Engineer: The target is an N-acetyltransferase domain-containing protein from Bacteroidota.

Target sequence: MSTMNSQIVGNLFELWSCIGELTKTITKNDHYNAVSVQGSDWPYRVFQFDIDHYANSIEEVIGLSLQGKLPELITIDQPSLIKDKEHLQFLMSQKNMALDMSVTNHFHHDCSNIISINTEKEAIYFAEVASRSFGYKVDSSVVYTIIQHEKIKAFLYTENDQSLGCGILFVDNSNNAGFHMIGTVPEGRGKGIGKLITERLIVEAQNQDCPYCVLHASAMGEPIYKKYGFAVYGEIETYRILKD

Starting minibinder: NGENSPEMKVLNEQDKALKPIVFGLESLLFVLKNSSGRDDDPDAQKAEAEGKRLLPIAQAALARVRAQKEALK

Structure prediction before any mutation:
């Protein structure tokens, strides 16, 4: 029986694997998975290290990354199993959070500014909003490719013909709704757009009868999601592999 | 040995001081750019802007120290 923490992490790893499969850029083996897409900075990760050989799998990945064969960014879901951090630069910790939909009051939210995207033109707008919000390149062909998948929905907040906010919902094989890539461009900040997108994603999960919504929150984001009833079940960490 | 010269000792101390500053700025900026909560927090936005200003300054200082260390070898 899987834990809630493992289900939250699993949604993220399934999304990255799904994108890697759709773009034909996935590396899978018994020791780790990796995804990177030419011309895009997202998705870009080595992840899902073998629990039984965690430290050795990381050492293997360090070597391959230094040779330019793998991304230099790794996601660690078992921080206590890292033994030697000499070649690793800590970047970020995120809280693994879930909302139990069986005990959540129904949201009824109708925001006409938020649309589900489905065209190539809309994928270009999404990629621009996401890239500006996060400060790295999200390629529009990646966005267009993944929204063709029935389990991935992408959303834009638009006001006065300006796309100002974005978000992704991914329903995984456990039927949990993962929230990903929620962002607002600088000129849209301070208007509560991130909260409106979050509420739209909760409504979508409700409409699809998902038992849980899941996400990974920074320290700044955690209080926001707690107000919706999300609880913390664990954490993941991001490291950069250091070049000499 | 060149690793024990007075000049190299000063450069090693400078390197030791600058490295965690660069790493700290990189981590701070990585957290901020990947945090949805930044979007509605003006203080976080100001911190991000200041980190973006400071990081290249710190990187350049560290690079100069490392170039001087290489020249002494």
């Amino acid at each position: 029986m899987s834990t809630m923490n493992s289900q939250i992490v699993g949604n993220l790893f399934e999304l990255w694997s799904c994108i890697g499969e759709l773009t034909k850029t996935i590396t899978k083996n018994d020791h780790y998975n990796a995804v990177s897409v030419q011309g895009s900075d997202w998705p870009y990760r080595v992840f899902q290290f073998d629990i039984d050989h965690y430290a050795n799998s990381i050492e293997e990945v360090i070597g391959l990354s230094l040779q330019g064969k793998l991304p230099e960014l790794i996601t660690i879901d078992q921080p206590s199993l890292i033994k030697d951090k000499e070649h690793l630069q800590f970047l970020m910790s995120q809280k693994n959070m879930a909302l139990d939909m069986s005990v959540t009051n129904h949201f009824h939210h109708d925001c006409s500014n938020i649309i589900s995207i489905n065209t190539e033109k809309e994928a270009i707008y999404f990629a621009e909003v996401a890239s500006r919000s996060f400060g790295y390149k999200v390629d529009s062909s990646v966005v267009y490719t993944i929204i063709q998948h029935e389990k991935i929905k992408a959303f834009l907040y638009t006001e006065n013909d300006q796309s100002l906010g974005c978000g992704i919902l991914f329903v995984d094989n456990s039927n949990n709704a993962g929230f990903h890539m929620i962002g607002t461009v600088p000129e849209g900040r301070g208007k509560g757009i991130g909260k409106l997108i979050t509420e739209r994603l909760i409504v979508e999960a409700q409409n699809q009868d998902c038992p849980y919504c899941v996400l990974h929150a920074s320290a700044m984001g955690e209080p926001i999601y707690k107000k919706y009833g999300f609880a913390v079940y664990g954490e993941i960490e991001t490291y950069r592999i250091l070049k000499d | 040995n060149g690793e024990n010269s007075p000049e190299m000792k000063v450069l090693n101390e400078q390197d030791k001081a600058l490295k965690p500053i660069v790493f700290g700025l990189e981590s701070l900026l990585f957290v901020l750019k990947n945090s949805s909560g930044r979007d509605d927090d003006p203080d976080a936005q100001k911190a991000e802007a200041e980190g973006k200003r400071l990081l290249p300054i710190a990187q350049a200082a560290l690079a100069r120290v490392r170039a001087q260390k290489e020249a002494l070898k």

Analyst: All structures and binding effects here are model predictions, with no measurements behind them.

Engineer: Does the E26->R/D39->K mutant bind more tightly than the baseline, our starting design?

Analyst: No, predicted binding is weaker, with no reliable pose. In the baseline, binder E26 forms a salt bridge with target R240 and hydrogen-bonds to Q89. Binder D39 pairs with target R189 and hydrogen-bonds to the T184 and G190 backbone. Both edits would face an arginine with a positive charge, so repulsion is plausible.

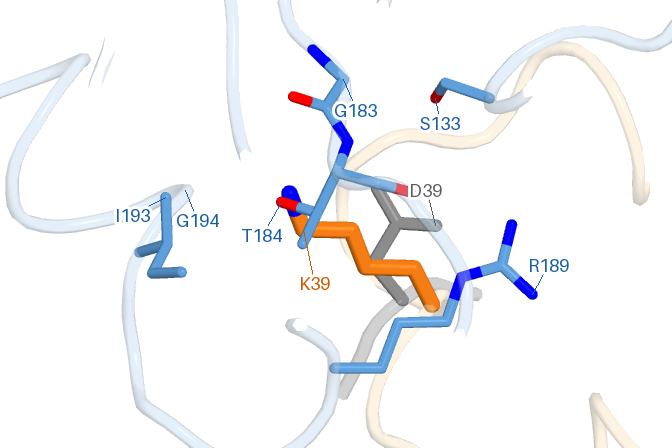
D39->K overlaid on the baseline pose near target T184 and R189, with the old side chain gray, the new one orange and target residues blue. Dashes in these pictures mark polar contacts in a single prediction; the text follows the consensus of the predictions, so the two can differ.

Engineer: Does F30->A/V31->W improve binding, or is it a liability?

Analyst: It's a predicted liability, and the placement becomes uncertain. On the binder's first helix, F30 rests against target strand residues L91, M92 and T238, while V31 touches M92. Alanine may leave a hollow and tryptophan may crowd its neighbors, but their effects can't be separated.

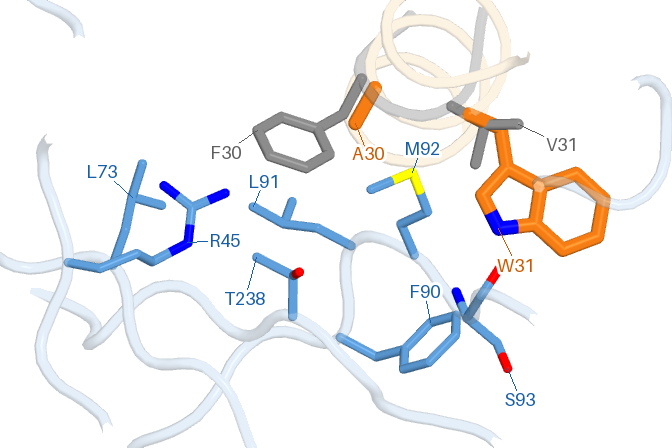
F30->A/V31->W overlaid on the baseline pose near target L91, M92 and T238.

Engineer: How would binding shift with F23->L/N34->E/A61->M?

Analyst: It would likely weaken, and the model finds no convincing pose. Binder F23 lies against target Q89 and L242, and binder N34 against target M92. Leucine offers less surface, and glutamate could put a charge beside a nonpolar side chain. Binder A61, on the third helix, has no consistent target contact to lose.

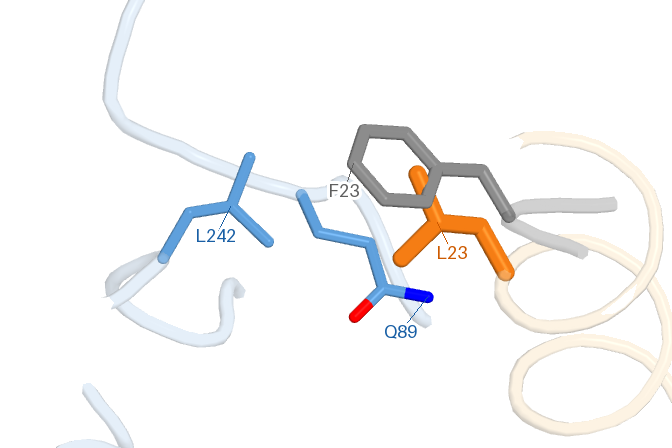
F23->L with target Q89 and L242.

Engineer: Would R38->L/D40->Q/Q45->F lose grip on the target?

Analyst: Yes, its grip is expected to loosen, with no dependable pose. On the binder's second helix, R38 and D40 hydrogen-bond to the backbone of target S133 and G190, respectively. Leucine's side chain can't hydrogen-bond and glutamine lacks aspartate's charge, which may matter. Binder Q45 only grazes target R189, so phenylalanine's role is unclear.

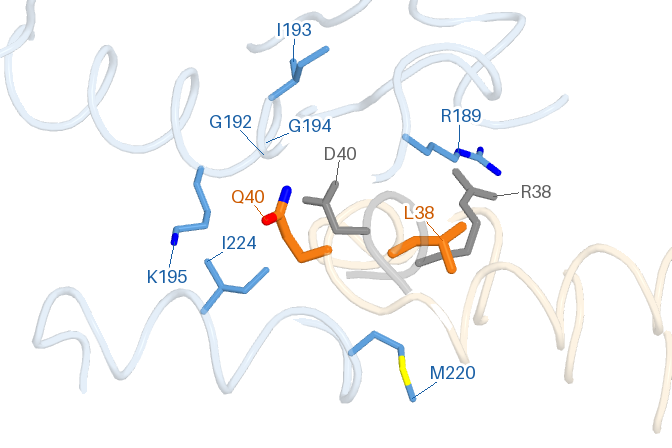
R38->L/D40->Q near target R189, G192, K195 and M220.

Engineer: Rank L32->V/N34->Q against the baseline: which binds more strongly?

Analyst: The baseline, in the predictions, and the mutant's position is unresolved. Binder L32 touches target M220, which a shorter valine might not reach. Glutamine lengthens binder N34 beside target M92. Both edits are conservative, and the contacts don't settle why the pair falls short.

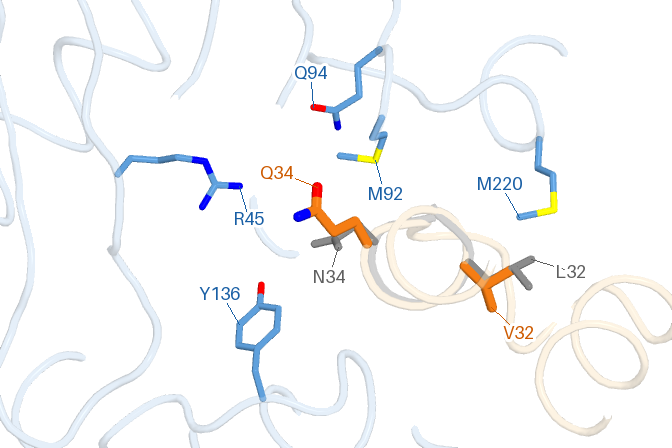
L32->V/N34->Q overlaid on the baseline pose near target M92 and M220.

Engineer: How does E26->D/K33->L/Q45->I stack up against the baseline?

Analyst: Ahead on predicted binding, so all three edits enter the baseline. Binder I45 now sits against target R189, perhaps using the arginine's hydrocarbon stretch. Binder L33 contacts target F134 as lysine did, and binder D26 keeps the R240 salt bridge but drops the Q89 hydrogen bond.

Elsewhere, binder S27 trades target L91 for a hydrogen bond to R240, binder F23 leaves target Q89, and binder D40 gains a bond to the target's K191 backbone. No single edit can take the credit.

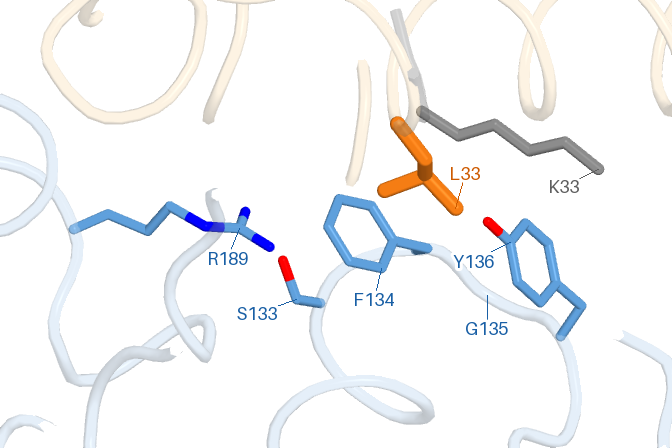
K33->L near target S133, F134 and Y136.

Engineer: Does D26->E/D39->K bind more tightly than this new baseline?

Analyst: No, computed binding is far weaker, and no pose is trustworthy. Glutamate at binder position 26 has already paired with target R240, so suspicion falls on lysine. It would replace binder D39's hydrogen bond to target T184 and turn the attraction to R189 into repulsion.

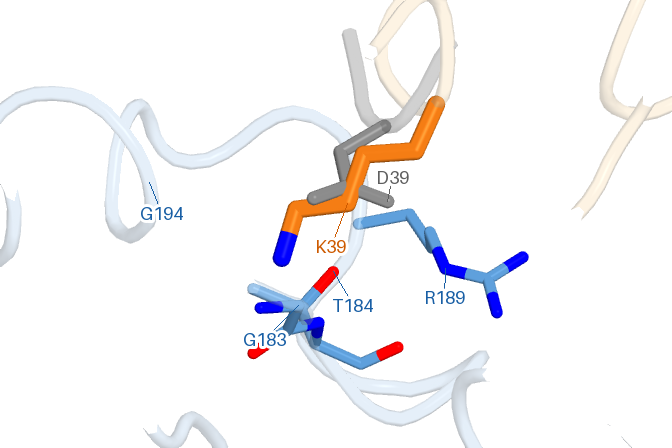
D39->K overlaid on the baseline pose near target G183, T184 and R189.

Engineer: Is D26->E/S36->G/A49->E an improvement or a liability?

Analyst: A liability in the model, although it still docks. Binder E26 regains target Q89, and binder S27 returns to target L91. But binder S36 had hydrogen bonds to target S218 and G221, whereas glycine merely brushes I182, G194 and Y225. Binder R38 also loses a bond to target S133, and binder position 49 stays out of steady contact. Emptying position 36 is a plausible cause.

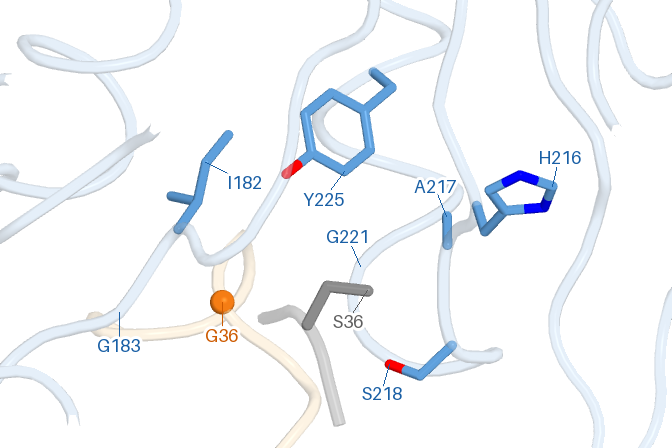
S36->G near target I182, S218, G221 and Y225.

Engineer: What would F30->N/N34->D do to binding?

Analyst: It would likely weaken it sharply, leaving no credible pose. Binder F30 currently nestles against target L73, L91 and Y136, a largely hydrophobic patch that a small polar asparagine would probably cover poorly. Binder N34 only skims target M92, F134 and Y136, where aspartate would find no complementary charge.

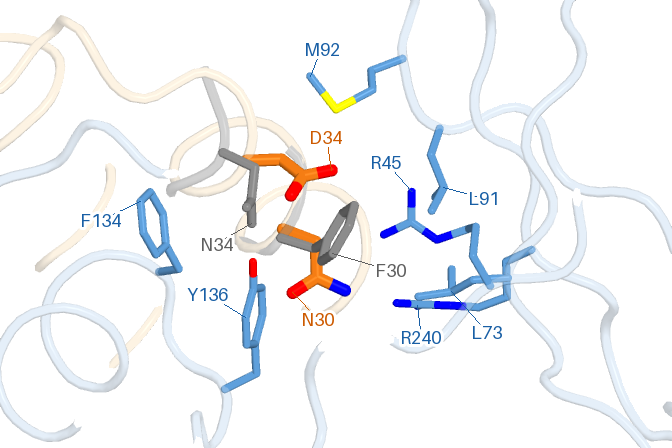
F30->N/N34->D overlaid on the baseline pose near target L73, L91, M92 and Y136.

Engineer: Would L33->K/N34->M/G37->F lose grip?

Analyst: Yes, its predicted grip loosens greatly, and it has no settled position. Lysine at binder position 33 has contacted target F134 before, making it an unlikely culprit. Binder G37 lies just beside target M220, G221 and I224, where a ring may not fit. Methionine also alters binder position 34, so crowding at 37 remains an inference.

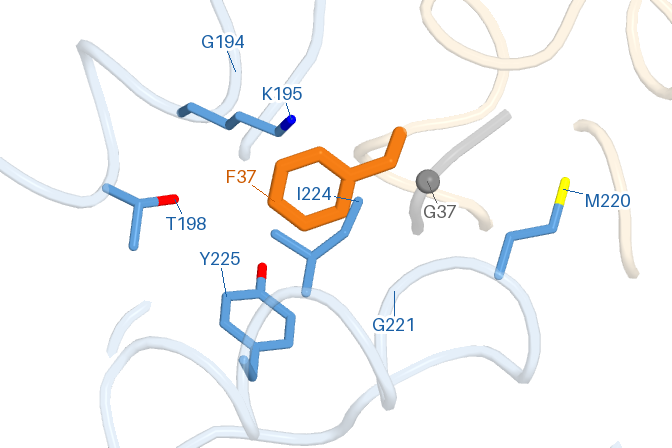
G37->F near target M220, G221, I224 and Y225.

Engineer: Which binds more strongly, F23->L/N34->Q/G37->K or the baseline?

Analyst: The baseline appears much stronger, and the model can't place the mutant reliably. Lysine brings length and charge to binder position 37, perhaps too much beside target M220 and I224. Leucine also shrinks binder F23 against target L242, and glutamine extends binder N34 near target M92. Any of these could contribute.

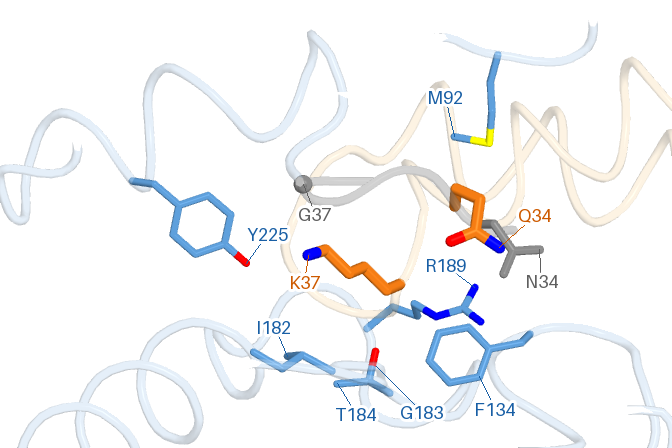
N34->Q/G37->K overlaid on the baseline pose near target M92, F134, I182 and Y225.

Engineer: Where does D26->A/D39->M stand against the baseline?

Analyst: Far behind in predicted binding, without a firm pose. The edits remove the binder acids that pair with target R240 and R189, and methionine is a poor substitute for aspartate's hydrogen bonding at target T184. Neither adds a positive charge, which suggests that avoiding repulsion isn't enough.

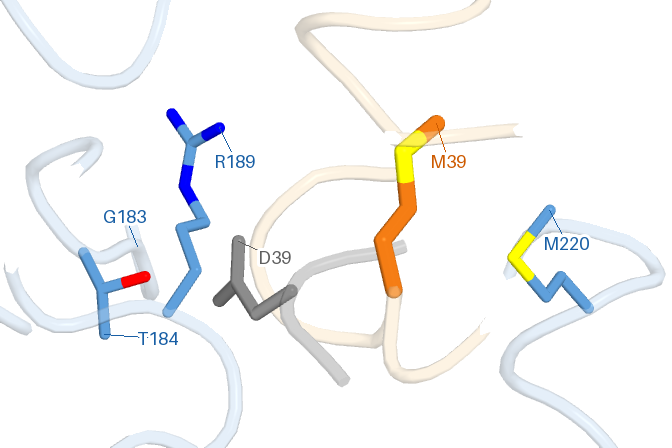
D39->M overlaid on the baseline pose near target G183, T184 and R189.

Engineer: Does D26->S/N34->A/R38->M bind more tightly?

Analyst: No, modelled binding is much weaker, and the docking is doubtful. Serine can't preserve binder D26's salt bridge to target R240, and alanine trims binder N34's light contacts. Methionine would relieve binder R38's like-charge proximity to target R189 but give up its hydrogen bonds to S133. The lost polar contacts may outweigh that relief.

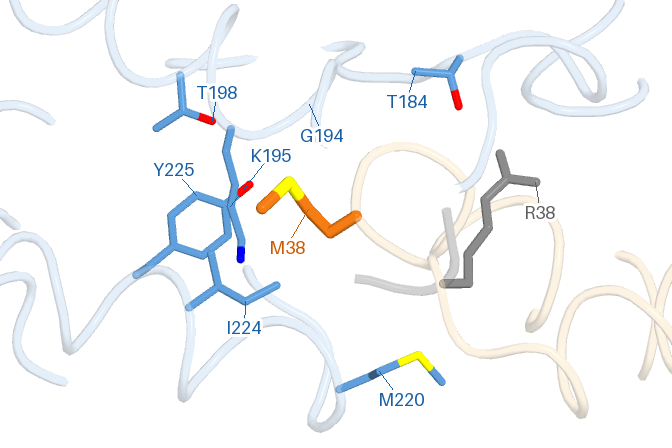
R38->M overlaid on the baseline pose near target T184, K195, M220 and I224.

Engineer: Does L33->K/G37->A help or hurt?

Analyst: It greatly improves predicted binding and becomes the baseline. Binder A37 rests on target M220, which glycine hardly reached, and binder K33 keeps the contact with target F134. Binder F23 and D26 regain target Q89, and binder S27 swaps target R240 for the L91 backbone, though binder R38 loses a bond to target S133.

A methyl group may fill a gap too tight for phenylalanine or lysine, and alanine generally stabilizes helices better than glycine. Still, the gain belongs to the pair.

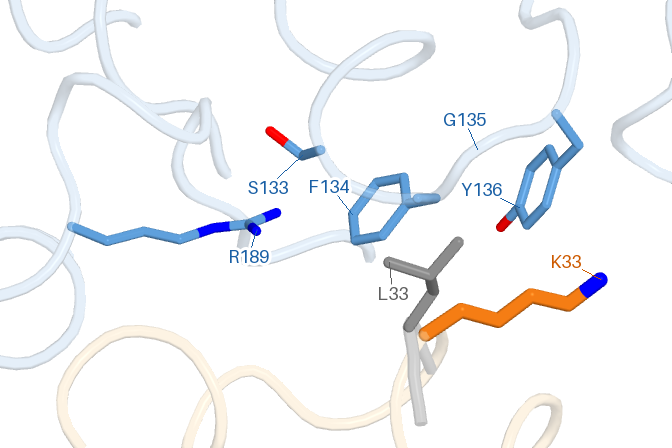
L33->K near target S133, F134 and Y136.

Engineer: How would binding shift with F23->Q/S35->L?

Analyst: It would probably weaken a great deal, with no clear pose remaining. Binder S35, in the loop between the first two helices, hydrogen-bonds to target S218, which leucine's side chain can't do. Glutamine also removes binder F23's ring from target Q89 and L242. Either loss could matter.

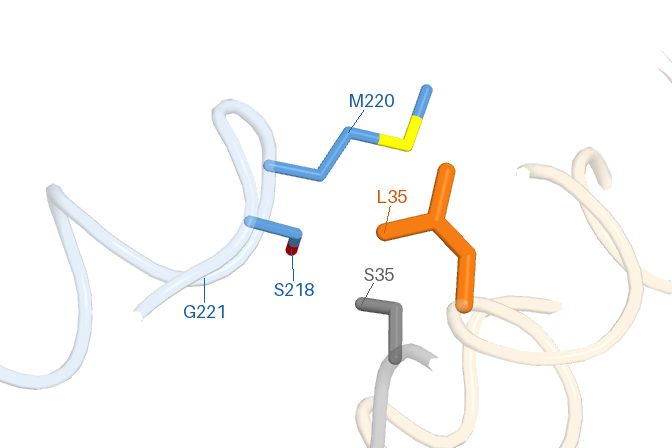
S35->L near target S218, M220 and G221.

Engineer: Would D26->E/S36->I lose grip?

Analyst: No, its grip is predicted to tighten, and both edits are kept. Binder I36 gives up serine's hydrogen bond to target Y225 but fits against G194, G221, I224 and Y225. Binder E26 has the same target partners as aspartate, Q89 and R240, so better filling at 36 is the likelier explanation, though it isn't isolated.

Binder L32 gains target M220, and binder K33 and R38 add hydrogen bonds to the target's F134 backbone and S133. Binder D39 loses its salt bridge to target R189, and binder D40 its bond to the target's G190 backbone.

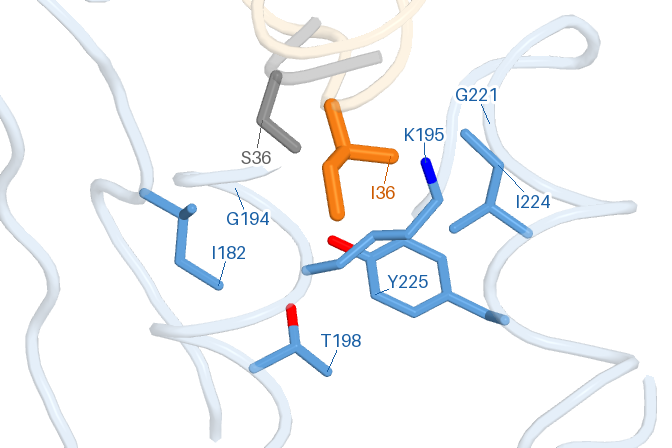
S36->I near target G194, G221, I224 and Y225.

Engineer: Which design is best overall?

Analyst: That one, which carries S36->I/G37->A/Q45->I, with positions 26 and 33 back at their starting residues. Its modelled interface is confident, and its predicted binding is far better than the start's.

Final sequence: NGENSPEMKVLNEQDKALKPIVFGLESLLFVLKNSIARDDDPDAIKAEAEGKRLLPIAQAALARVRAQKEALK

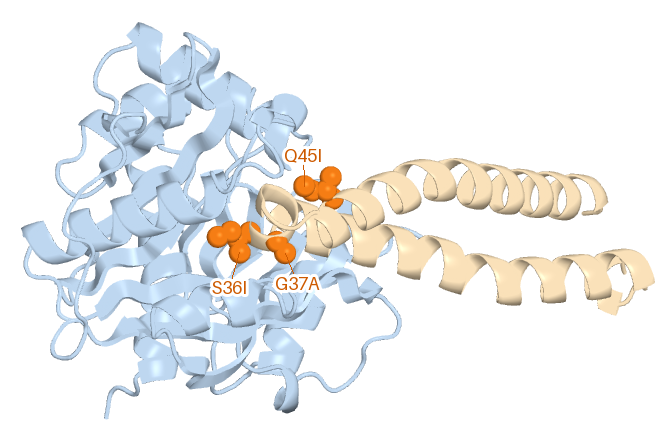
The whole final complex, with the target pale blue, the binder pale orange and side chains that differ from the start as orange spheres.

Engineer: What does this target want from a binder?

Analyst: The predictions favor nonpolar side chains sized to their sites: binder F23 and F30 on the target surface around L91, M92 and L242, binder I36 against target I224 and Y225, binder L32 and a small A37 at target M220, and binder I45 beside target R189.

They also favor an acid at binder position 26 for target R240, and hydrogen bonds from binder S35 to target S218 and binder R38 to target S133. Binder D39 and D40 hold the target's backbone around T184 and G190 to K195, with D40 also pairing with K195.

They disfavor losing the acid at binder position 26 or 39, removing the ring at 23 or 30, glycine at 36 and bulk at 37. Every mutant that replaces binder N34 also falls behind. Because edits always come in groups, each single-position preference is an inference.